# Antibody mutations at the surface of a Microbacterium aerolatum alpha/beta hydrolase

Target, an alpha/beta hydrolase from Microbacterium aerolatum: MSDEDMSVESWALPIRSAVADLGPDDLVAGHSFGGSILLTVLGERAWRVRRVHLLAMPNWGADGWEVEEYDFDGPEPPQSLTLHHCRDDTVVPFAHLALNTRMLPGARVEAHATGGHQFEDELPELLGA

Starting antibody Fv: VH: QVQLVESGGGVVQPGRSLRLSCAASGFTFSDYNMHWVRQTTGKGLEWVAIISANGNAKYYADSVKGRLTISRDNSKNTLYLQMNSLRVEDTALYYCARTFFDEEVVTYYLDIWGQGTMVTVSS VL: DIQMTQSPSTLSASVGDRVTITCRASQSIDEWLAWYQQKPGKAPNLLIYKASTLQSGVPSRFSGSGSGTEFTLTISSLQPDDFATYYCQQIDGYHTFGQGTRVEIK

Here is the predicted structure of the unmutated complex.
Amino acid sequence: MSDEDMSVESWALPIRSAVADLGPDDLVAGHSFGGSILLTVLGERAWRVRRVHLLAMPNWGADGWEVEEYDFDGPEPPQSLTLHHCRDDTVVPFAHLALNTRMLPGARVEAHATGGHQFEDELPELLGA
Amino acid sequence: QVQLVESGGGVVQPGRSLRLSCAASGFTFSDYNMHWVRQTTGKGLEWVAIISANGNAKYYADSVKGRLTISRDNSKNTLYLQMNSLRVEDTALYYCARTFFDEEVVTYYLDIWGQGTMVTVSS
Amino acid sequence: DIQMTQSPSTLSASVGDRVTITCRASQSIDEWLAWYQQKPGKAPNLLIYKASTLQSGVPSRFSGSGSGTEFTLTISSLQPDDFATYYCQQIDGYHTFGQGTRVEIK
Repeated sequence: MSDEDMSVESWALPIRSAVADLGPDDLVAGHSFGGSILLTVLGERAWRVRRVHLLAMPNWGADGWEVEEYDFDGPEPPQSLTLHHCRDDTVVPFAHLALNTRMLPGARVEAHATGGHQFEDELPELLGA
Repeated sequence: QVQLVESGGGVVQPGRSLRLSCAASGFTFSDYNMHWVRQTTGKGLEWVAIISANGNAKYYADSVKGRLTISRDNSKNTLYLQMNSLRVEDTALYYCARTFFDEEVVTYYLDIWGQGTMVTVSS
Repeated sequence: DIQMTQSPSTLSASVGDRVTITCRASQSIDEWLAWYQQKPGKAPNLLIYKASTLQSGVPSRFSGSGSGTEFTLTISSLQPDDFATYYCQQIDGYHTFGQGTRVEIK
């Protein structure tokens, strides 16, 4: 996928395929922009996966990075959502975590003191330690 | 001064409808998730519903699903609770409350509450 | 919904007593718990958030502890202003309250 392929559909195709293979006891994690697209994909239909982790997800609304195509405007999906962000993230500012809580009132929120944008030494159970 | 003022309560018969309003002032209403919470002497405080800042995500307590609807009009700084098919057990003092997300400690709490509006459902 | 159970339902105590109120969640809520104080005829006021963090302006005799499924609010030396009803609230998406604990003068 090239850098010009930042379209929602180009990213969504592989994500739909991955989520379709998951059952109710599985979980899925989306990182950064992939988290934004995962959130959109979750709203498209009733998926079997129940647990979702969104890591360092940008906020695309007016107080965030302001890209309407990427801005989530649907109802919160029924999955159990956990938002993760490292306080030392230099790619997506930590302040985006709070912005995301304003659109996802049902989500759990976890802040990590360190780990940067890539969650280094964090979340080994999700990211494969 | 940050303030929430509920209105629209009253005495109604079972099966009827009622719409509560909550007027917000002194803060940027569209930046905050909002709650309806009700209180009775028998059950104390009971969560009713939550709505996201933009109005698109909504959650309800199991006891009110399908009967009560939370909504907001950010252009009017007003939160609403549409109450249909009212039952005697819906009798309560209804509060609106602002949901604050504290970035420093990473948690939510209800930092601003109104004084409540009374709903009585009786035949 | 997650069920939040407070104990005791009513507690009689004297000024100067140490008071302990327990809140139990039906499943783990990590530290996603707040405590509120409510006096008759008033809206609730936040005391403690994130299980143990004191709200600004709350006297230091109030403290909170716990994580997972069991949480405690403690008043180290009860004062006349502390006779009230106390509620815990889980805030991990469902935002449910406990049944409340009334602290009464003995």

The site comprised a helical stretch of the target from Phe94 to Met103, the loop from Leu104 to Ala107, and a strand from Arg108 to Glu110. Other loops contributed Asp63, Phe72 to Pro77, and Arg87. All structures and binding outcomes were computed, and nothing was tested experimentally.

Antibody residues are marked HC (heavy chain) or LC (light chain) and numbered sequentially along each chain; unmarked residues belong to the target. Each step was made on, and compared with, the baseline, meaning the best design up to that point.

## The heavy-chain loops and light-chain periphery

Step 1. With HC D31N in place, predicted binding was about the same as for the baseline, which was retained. HC Asp31 had formed a salt bridge with Arg102 but also lay near the like-charged Asp63. The neutral asparagine still packed against Arg102 and hydrogen-bonded to it through the backbone. Losing an attraction and a repulsion together may have left little net change.

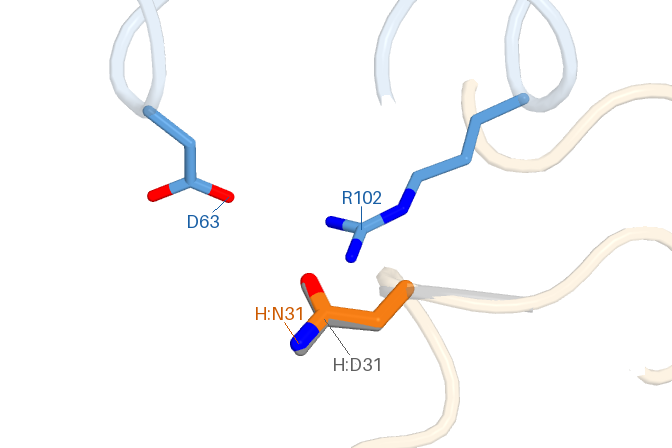
HC D31N beside Asp63 and Arg102, with the old side chain in gray, the new one in orange and target residues in blue. The close-ups each come from a single predicted structure, whose polar contacts are dashed; the description keeps to bonds found in a majority of the models.

Step 2. The HC A53E, HC Y59D and HC Y108L variant showed much poorer predicted binding and was discarded. HC Ala53 had shared a backbone hydrogen bond with Arg102, HC Tyr59 had hydrogen-bonded to Glu76, and HC Tyr108 had rested on Thr101 and Val109. The variant could not be placed reliably, so its contacts were unknown, although an aspartate near Glu76 could have been repelled.

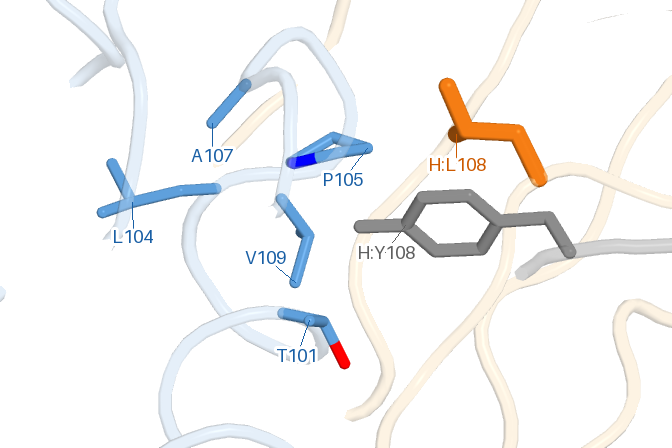
HC Y108L, superimposed on the earlier design's pose, with Thr101, Leu104, Pro105, Ala107 and Val109.

Step 3. As for HC I50N, HC A53L and LC D30T, the antibody was predicted to bind far worse, and the baseline stood. Again, no dependable binding arrangement emerged. LC Asp30 had made no consistent contact, so likelier causes were a polar group replacing HC Ile50 against Pro105, or extra bulk at HC position 53.

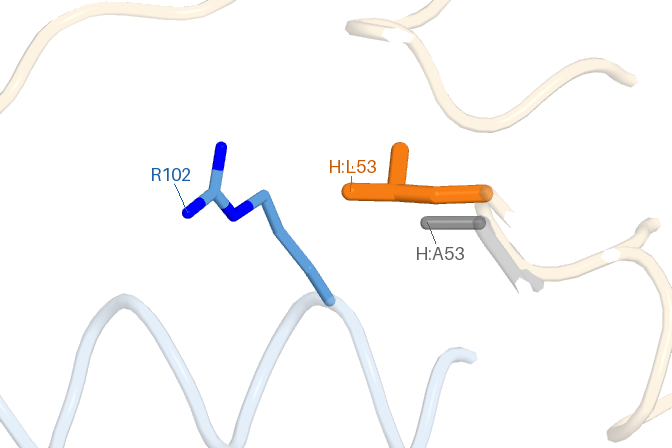
HC A53L beside Arg102.

Step 4. With LC Y94L in place, predicted binding was stronger, and this variant became the baseline. The tyrosine had no persistent target contact, and the leucine only grazed Gly106. So small a contact did not readily explain the gain.

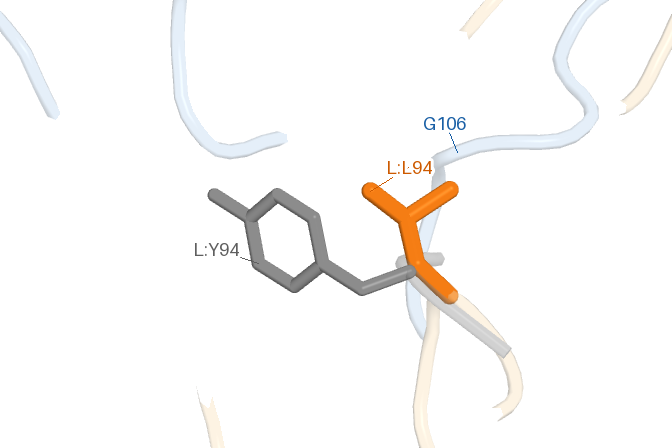
LC Y94L beside Gly106.

## The helix, strand and Asp73 loop

Step 5. The HC A53W, HC V106G and LC D92Q variant showed much poorer modelled binding and was set aside. Its position on the target was uncertain. Tryptophan might have crowded Arg102, glycine removed the side chain that had lain against Val109 and Ala111, and glutamine lacked the charge with which LC Asp92 had paired with Arg108. These effects could not be separated.

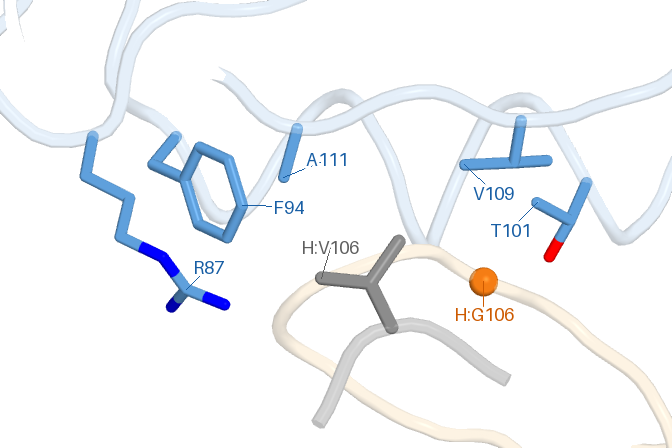
HC V106G, superimposed on the earlier design's pose, with Arg87, Phe94, Thr101, Val109 and Ala111.

Step 6. As for HC N33V, HC Y59H and HC V106L, the antibody was expected to bind far worse, and none was kept. Valine packed against Arg102 and Pro105 but lost the hydrogen bond from HC Asn33 to the Thr101 backbone. Histidine preserved the bond to Glu76 without covering Pro105 and Gly106 as tyrosine had. Leucine exchanged contact with Val109 for Phe94. Any of these changes could have contributed.

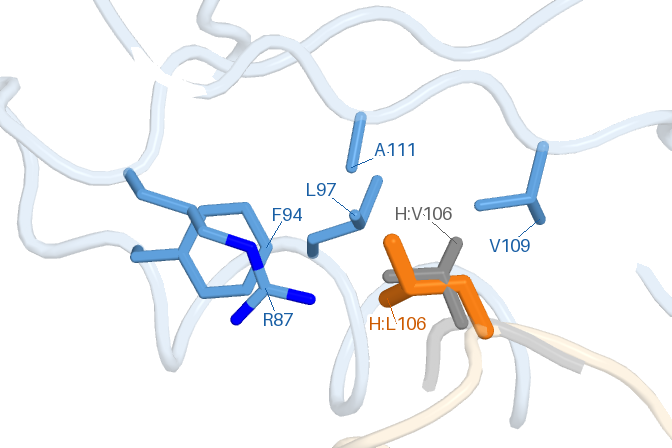
HC V106L among Arg87, Phe94, Leu97, Val109 and Ala111.

Step 7. With HC N56R in place, predicted binding was weaker, so the baseline was unchanged. HC Asn56 had hydrogen-bonded to both the backbone and side chain of Asp73. Arginine kept only the backbone bond and lay against Asp73 and Gly74, while LC Asp92 lost its packing against Arg108. Despite the neighboring acid, no salt bridge formed, suggesting that the long side chain fitted this loop poorly.

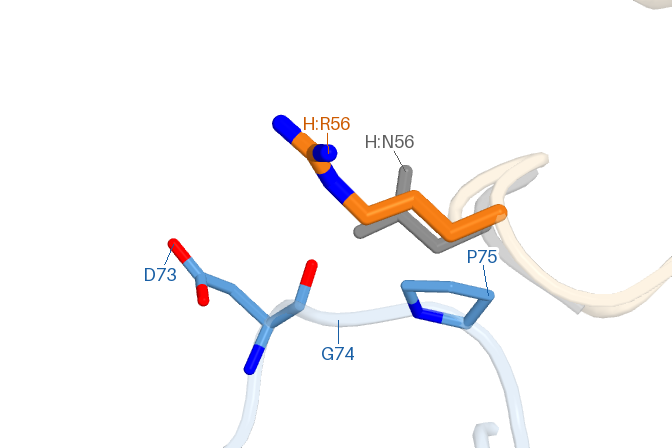
HC N56R beside Asp73, Gly74 and Pro75.

Step 8. The HC N56P, HC V106A and LC W32K variant showed better predicted binding, and all three mutations were carried forward. Proline gave up the hydrogen bonds to Asp73 and packed against Asp73 and Gly74, so those bonds appeared dispensable in this combination. Alanine made only light contact with Arg87, Val109 and Ala111. Where LC Trp32 had merely brushed the strand, lysine formed a salt bridge with Glu110 and a hydrogen bond to the Val109 backbone. This pairing was a plausible source of the gain, but was never examined alone.

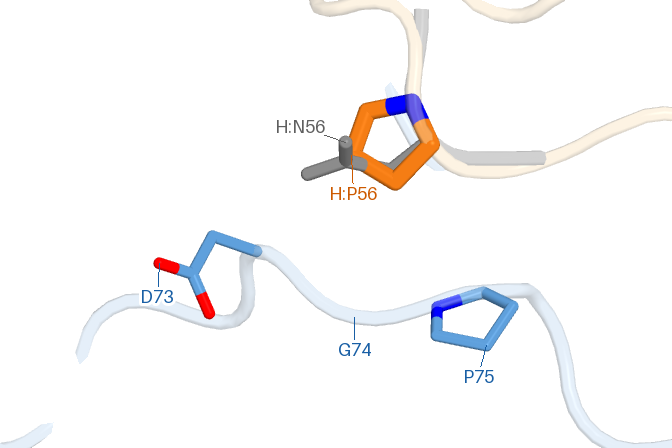
HC N56P beside Asp73, Gly74 and Pro75.

## Arg102 and the Pro105 loop

Step 9. As for HC D31W, HC Y108I and LC G93R, the antibody was predicted to bind about as well as before, and the baseline remained. Tryptophan kept the packing and backbone bond with Arg102 but not the salt bridge. Isoleucine lost the tyrosine's contacts with Thr101 and Val109. Arginine, replacing a glycine that just reached Gly106, bonded to that residue's backbone and lay against Arg108, while HC Glu103 gained contact with Ala95. Gains and losses may have offset one another.

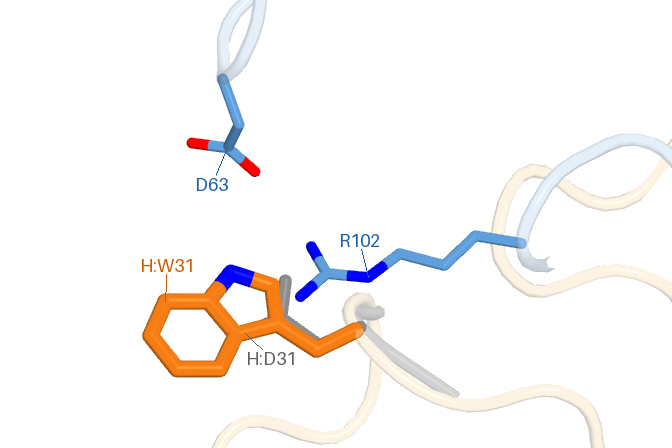
HC D31W beside Asp63 and Arg102.

Step 10. With HC I51V, HC S52E and HC F101I in place, predicted binding was far weaker, and the variant was dropped. It yielded no trustworthy pose. HC Ile51 had been marginal to the interface, whereas HC Ser52 had sat against Met103 and Pro105, and HC Phe101 had covered Leu97, Ala98, Thr101 and Val109. A larger, charged residue at the former position or loss of the ring at the latter could have disrupted these largely nonpolar contacts.

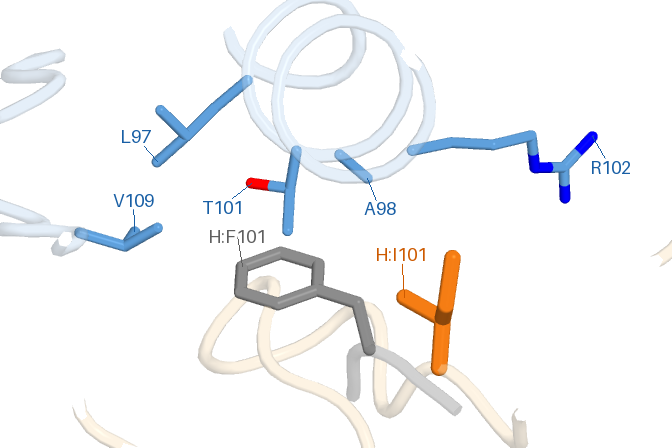
HC F101I among Leu97, Ala98, Thr101, Arg102 and Val109.

Step 11. The HC S52R, HC A53G and HC F101W variant showed much poorer computed binding and was not kept. Arginine reached the Phe72 backbone but left Pro105, glycine lost alanine's hold on Arg102, and tryptophan no longer touched Leu97. HC Asp31 also lost its packing and salt bridge with Arg102, and HC Asn33 switched its backbone partner from Thr101 to Arg102. The fit around the end of the helix appeared to have shifted.

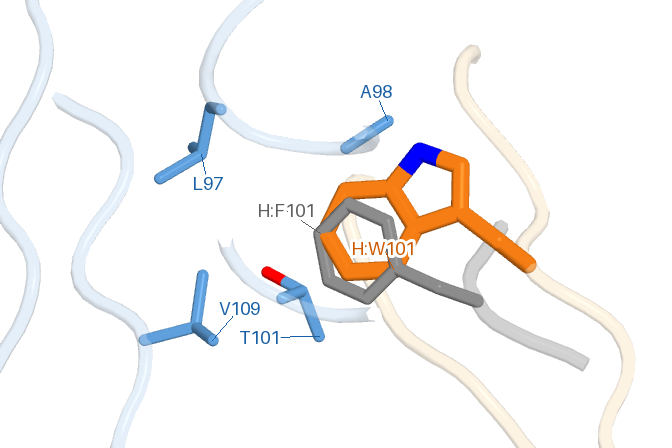
HC F101W among Leu97, Ala98, Thr101 and Val109.

Step 12. As for HC D31W, HC S52P and HC Y59F, the antibody was modelled as binding far worse, and the baseline was retained. Packing was preserved at all three positions, and HC Asn54 gained a backbone bond with Arg102. However, tryptophan removed the Arg102 salt bridge, and phenylalanine lacked the hydroxyl that had bonded to Glu76. Since HC D31W had been tolerated in step 9, the missing hydroxyl or a backbone constraint from proline seemed likelier causes.

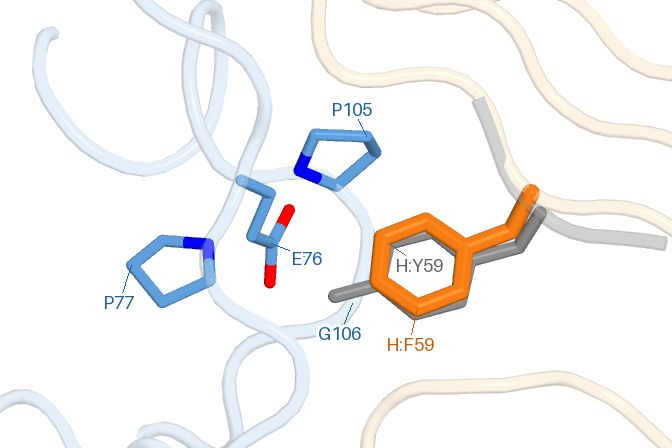
HC Y59F beside Glu76, Pro77, Pro105 and Gly106.

Step 13. With HC D31N, HC T99N and LC H95F in place, predicted binding was stronger, and the three mutations entered the baseline. HC Asn31 replaced the Arg102 salt bridge with a hydrogen bond and removed the like charge near Asp63. HC position 99 made no stable target contact before or after, while LC Phe95 lightly touched Pro105, unlike the histidine. HC Glu103 gained contact with Ala95, and LC Asp92 a backbone hydrogen bond to Arg108. Because HC D31N alone had been neutral in step 1, the gain probably depended on the other mutations or the altered background.

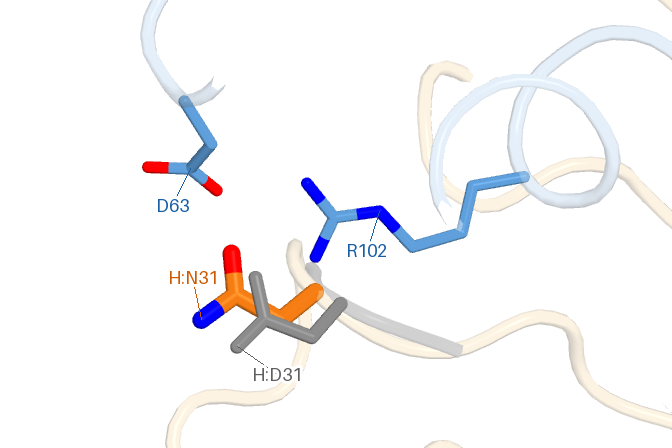
HC D31N beside Asp63 and Arg102.

Step 14. The HC Y108K variant showed essentially unchanged predicted binding and was not adopted. HC Tyr108 had packed against Thr101, Pro105 and Val109 and bonded to the backbones of Leu104, Pro105 and Ala107. Lysine kept the Thr101 contact and the Pro105 and Ala107 bonds, suggesting that a flexible donor could partly replace tyrosine. HC Asn33 again switched from Thr101 to Arg102, HC Ser52 left Met103, and HC Ala53 lost its backbone bond, without an evident penalty.

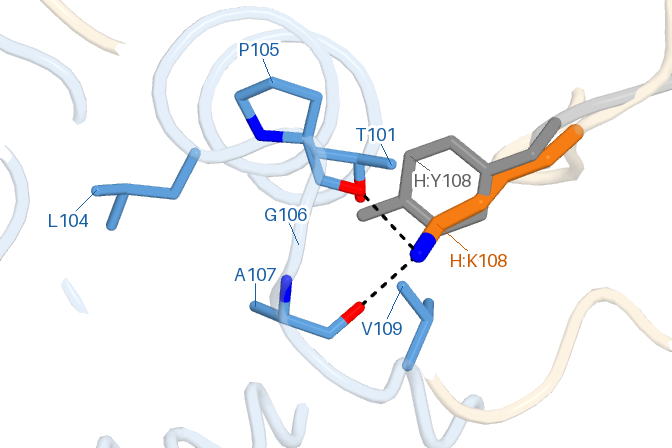
HC Y108K among Thr101, Leu104, Pro105, Gly106, Ala107 and Val109.

## The complete interface

The best design came from step 13 and carried HC D31N, N56P, T99N and V106A with LC W32K, Y94L and H95F. It was predicted to bind far better than the starting antibody, with a confidently modelled interface.

Final sequence: VH: QVQLVESGGGVVQPGRSLRLSCAASGFTFSNYNMHWVRQTTGKGLEWVAIISANGPAKYYADSVKGRLTISRDNSKNTLYLQMNSLRVEDTALYYCARNFFDEEVATYYLDIWGQGTMVTVSS VL: DIQMTQSPSTLSASVGDRVTITCRASQSIDEKLAWYQQKPGKAPNLLIYKASTLQSGVPSRFSGSGSGTEFTLTISSLQPDDFATYYCQQIDGLFTFGQGTRVEIK

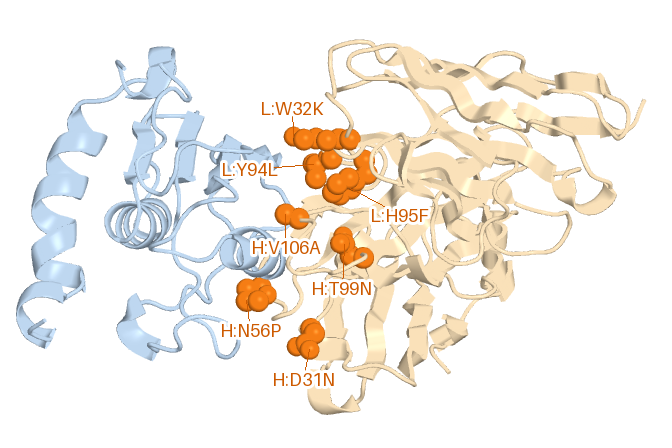
The final complex, with the target in pale blue, the antibody in pale orange and side chains differing from the start as orange spheres.

The predictions favored a close fit around Arg102, supplied by HC Asn31, Asn33 and Ala53, with no need for an acid at HC position 31. The Pro105 loop was met by nonpolar HC Ile50, small HC Ser52 and Ala57, and HC Tyr59, which also bonded to Glu76. HC Tyr108, or a lysine there, bonded to that loop's backbone. Aromatic HC Phe101 and small HC Ala106 lay against the helix, and compact HC Pro56 against Asp73 and Gly74. On the light chain, the favored design placed positively charged LC Lys32 at Glu110, LC Asp92 at Arg108, and nonpolar LC Leu94 near Gly106.

The predictions argued against arginine at HC position 56 and for caution at HC positions 52, 53, 59 and 101. Every variant altering these four was predicted to bind far worse, although each carried several mutations. Like charges also remained, with LC Asp30 and Asp92 near Glu110 and LC Lys50 near Arg87, and whether relieving them would help was unresolved.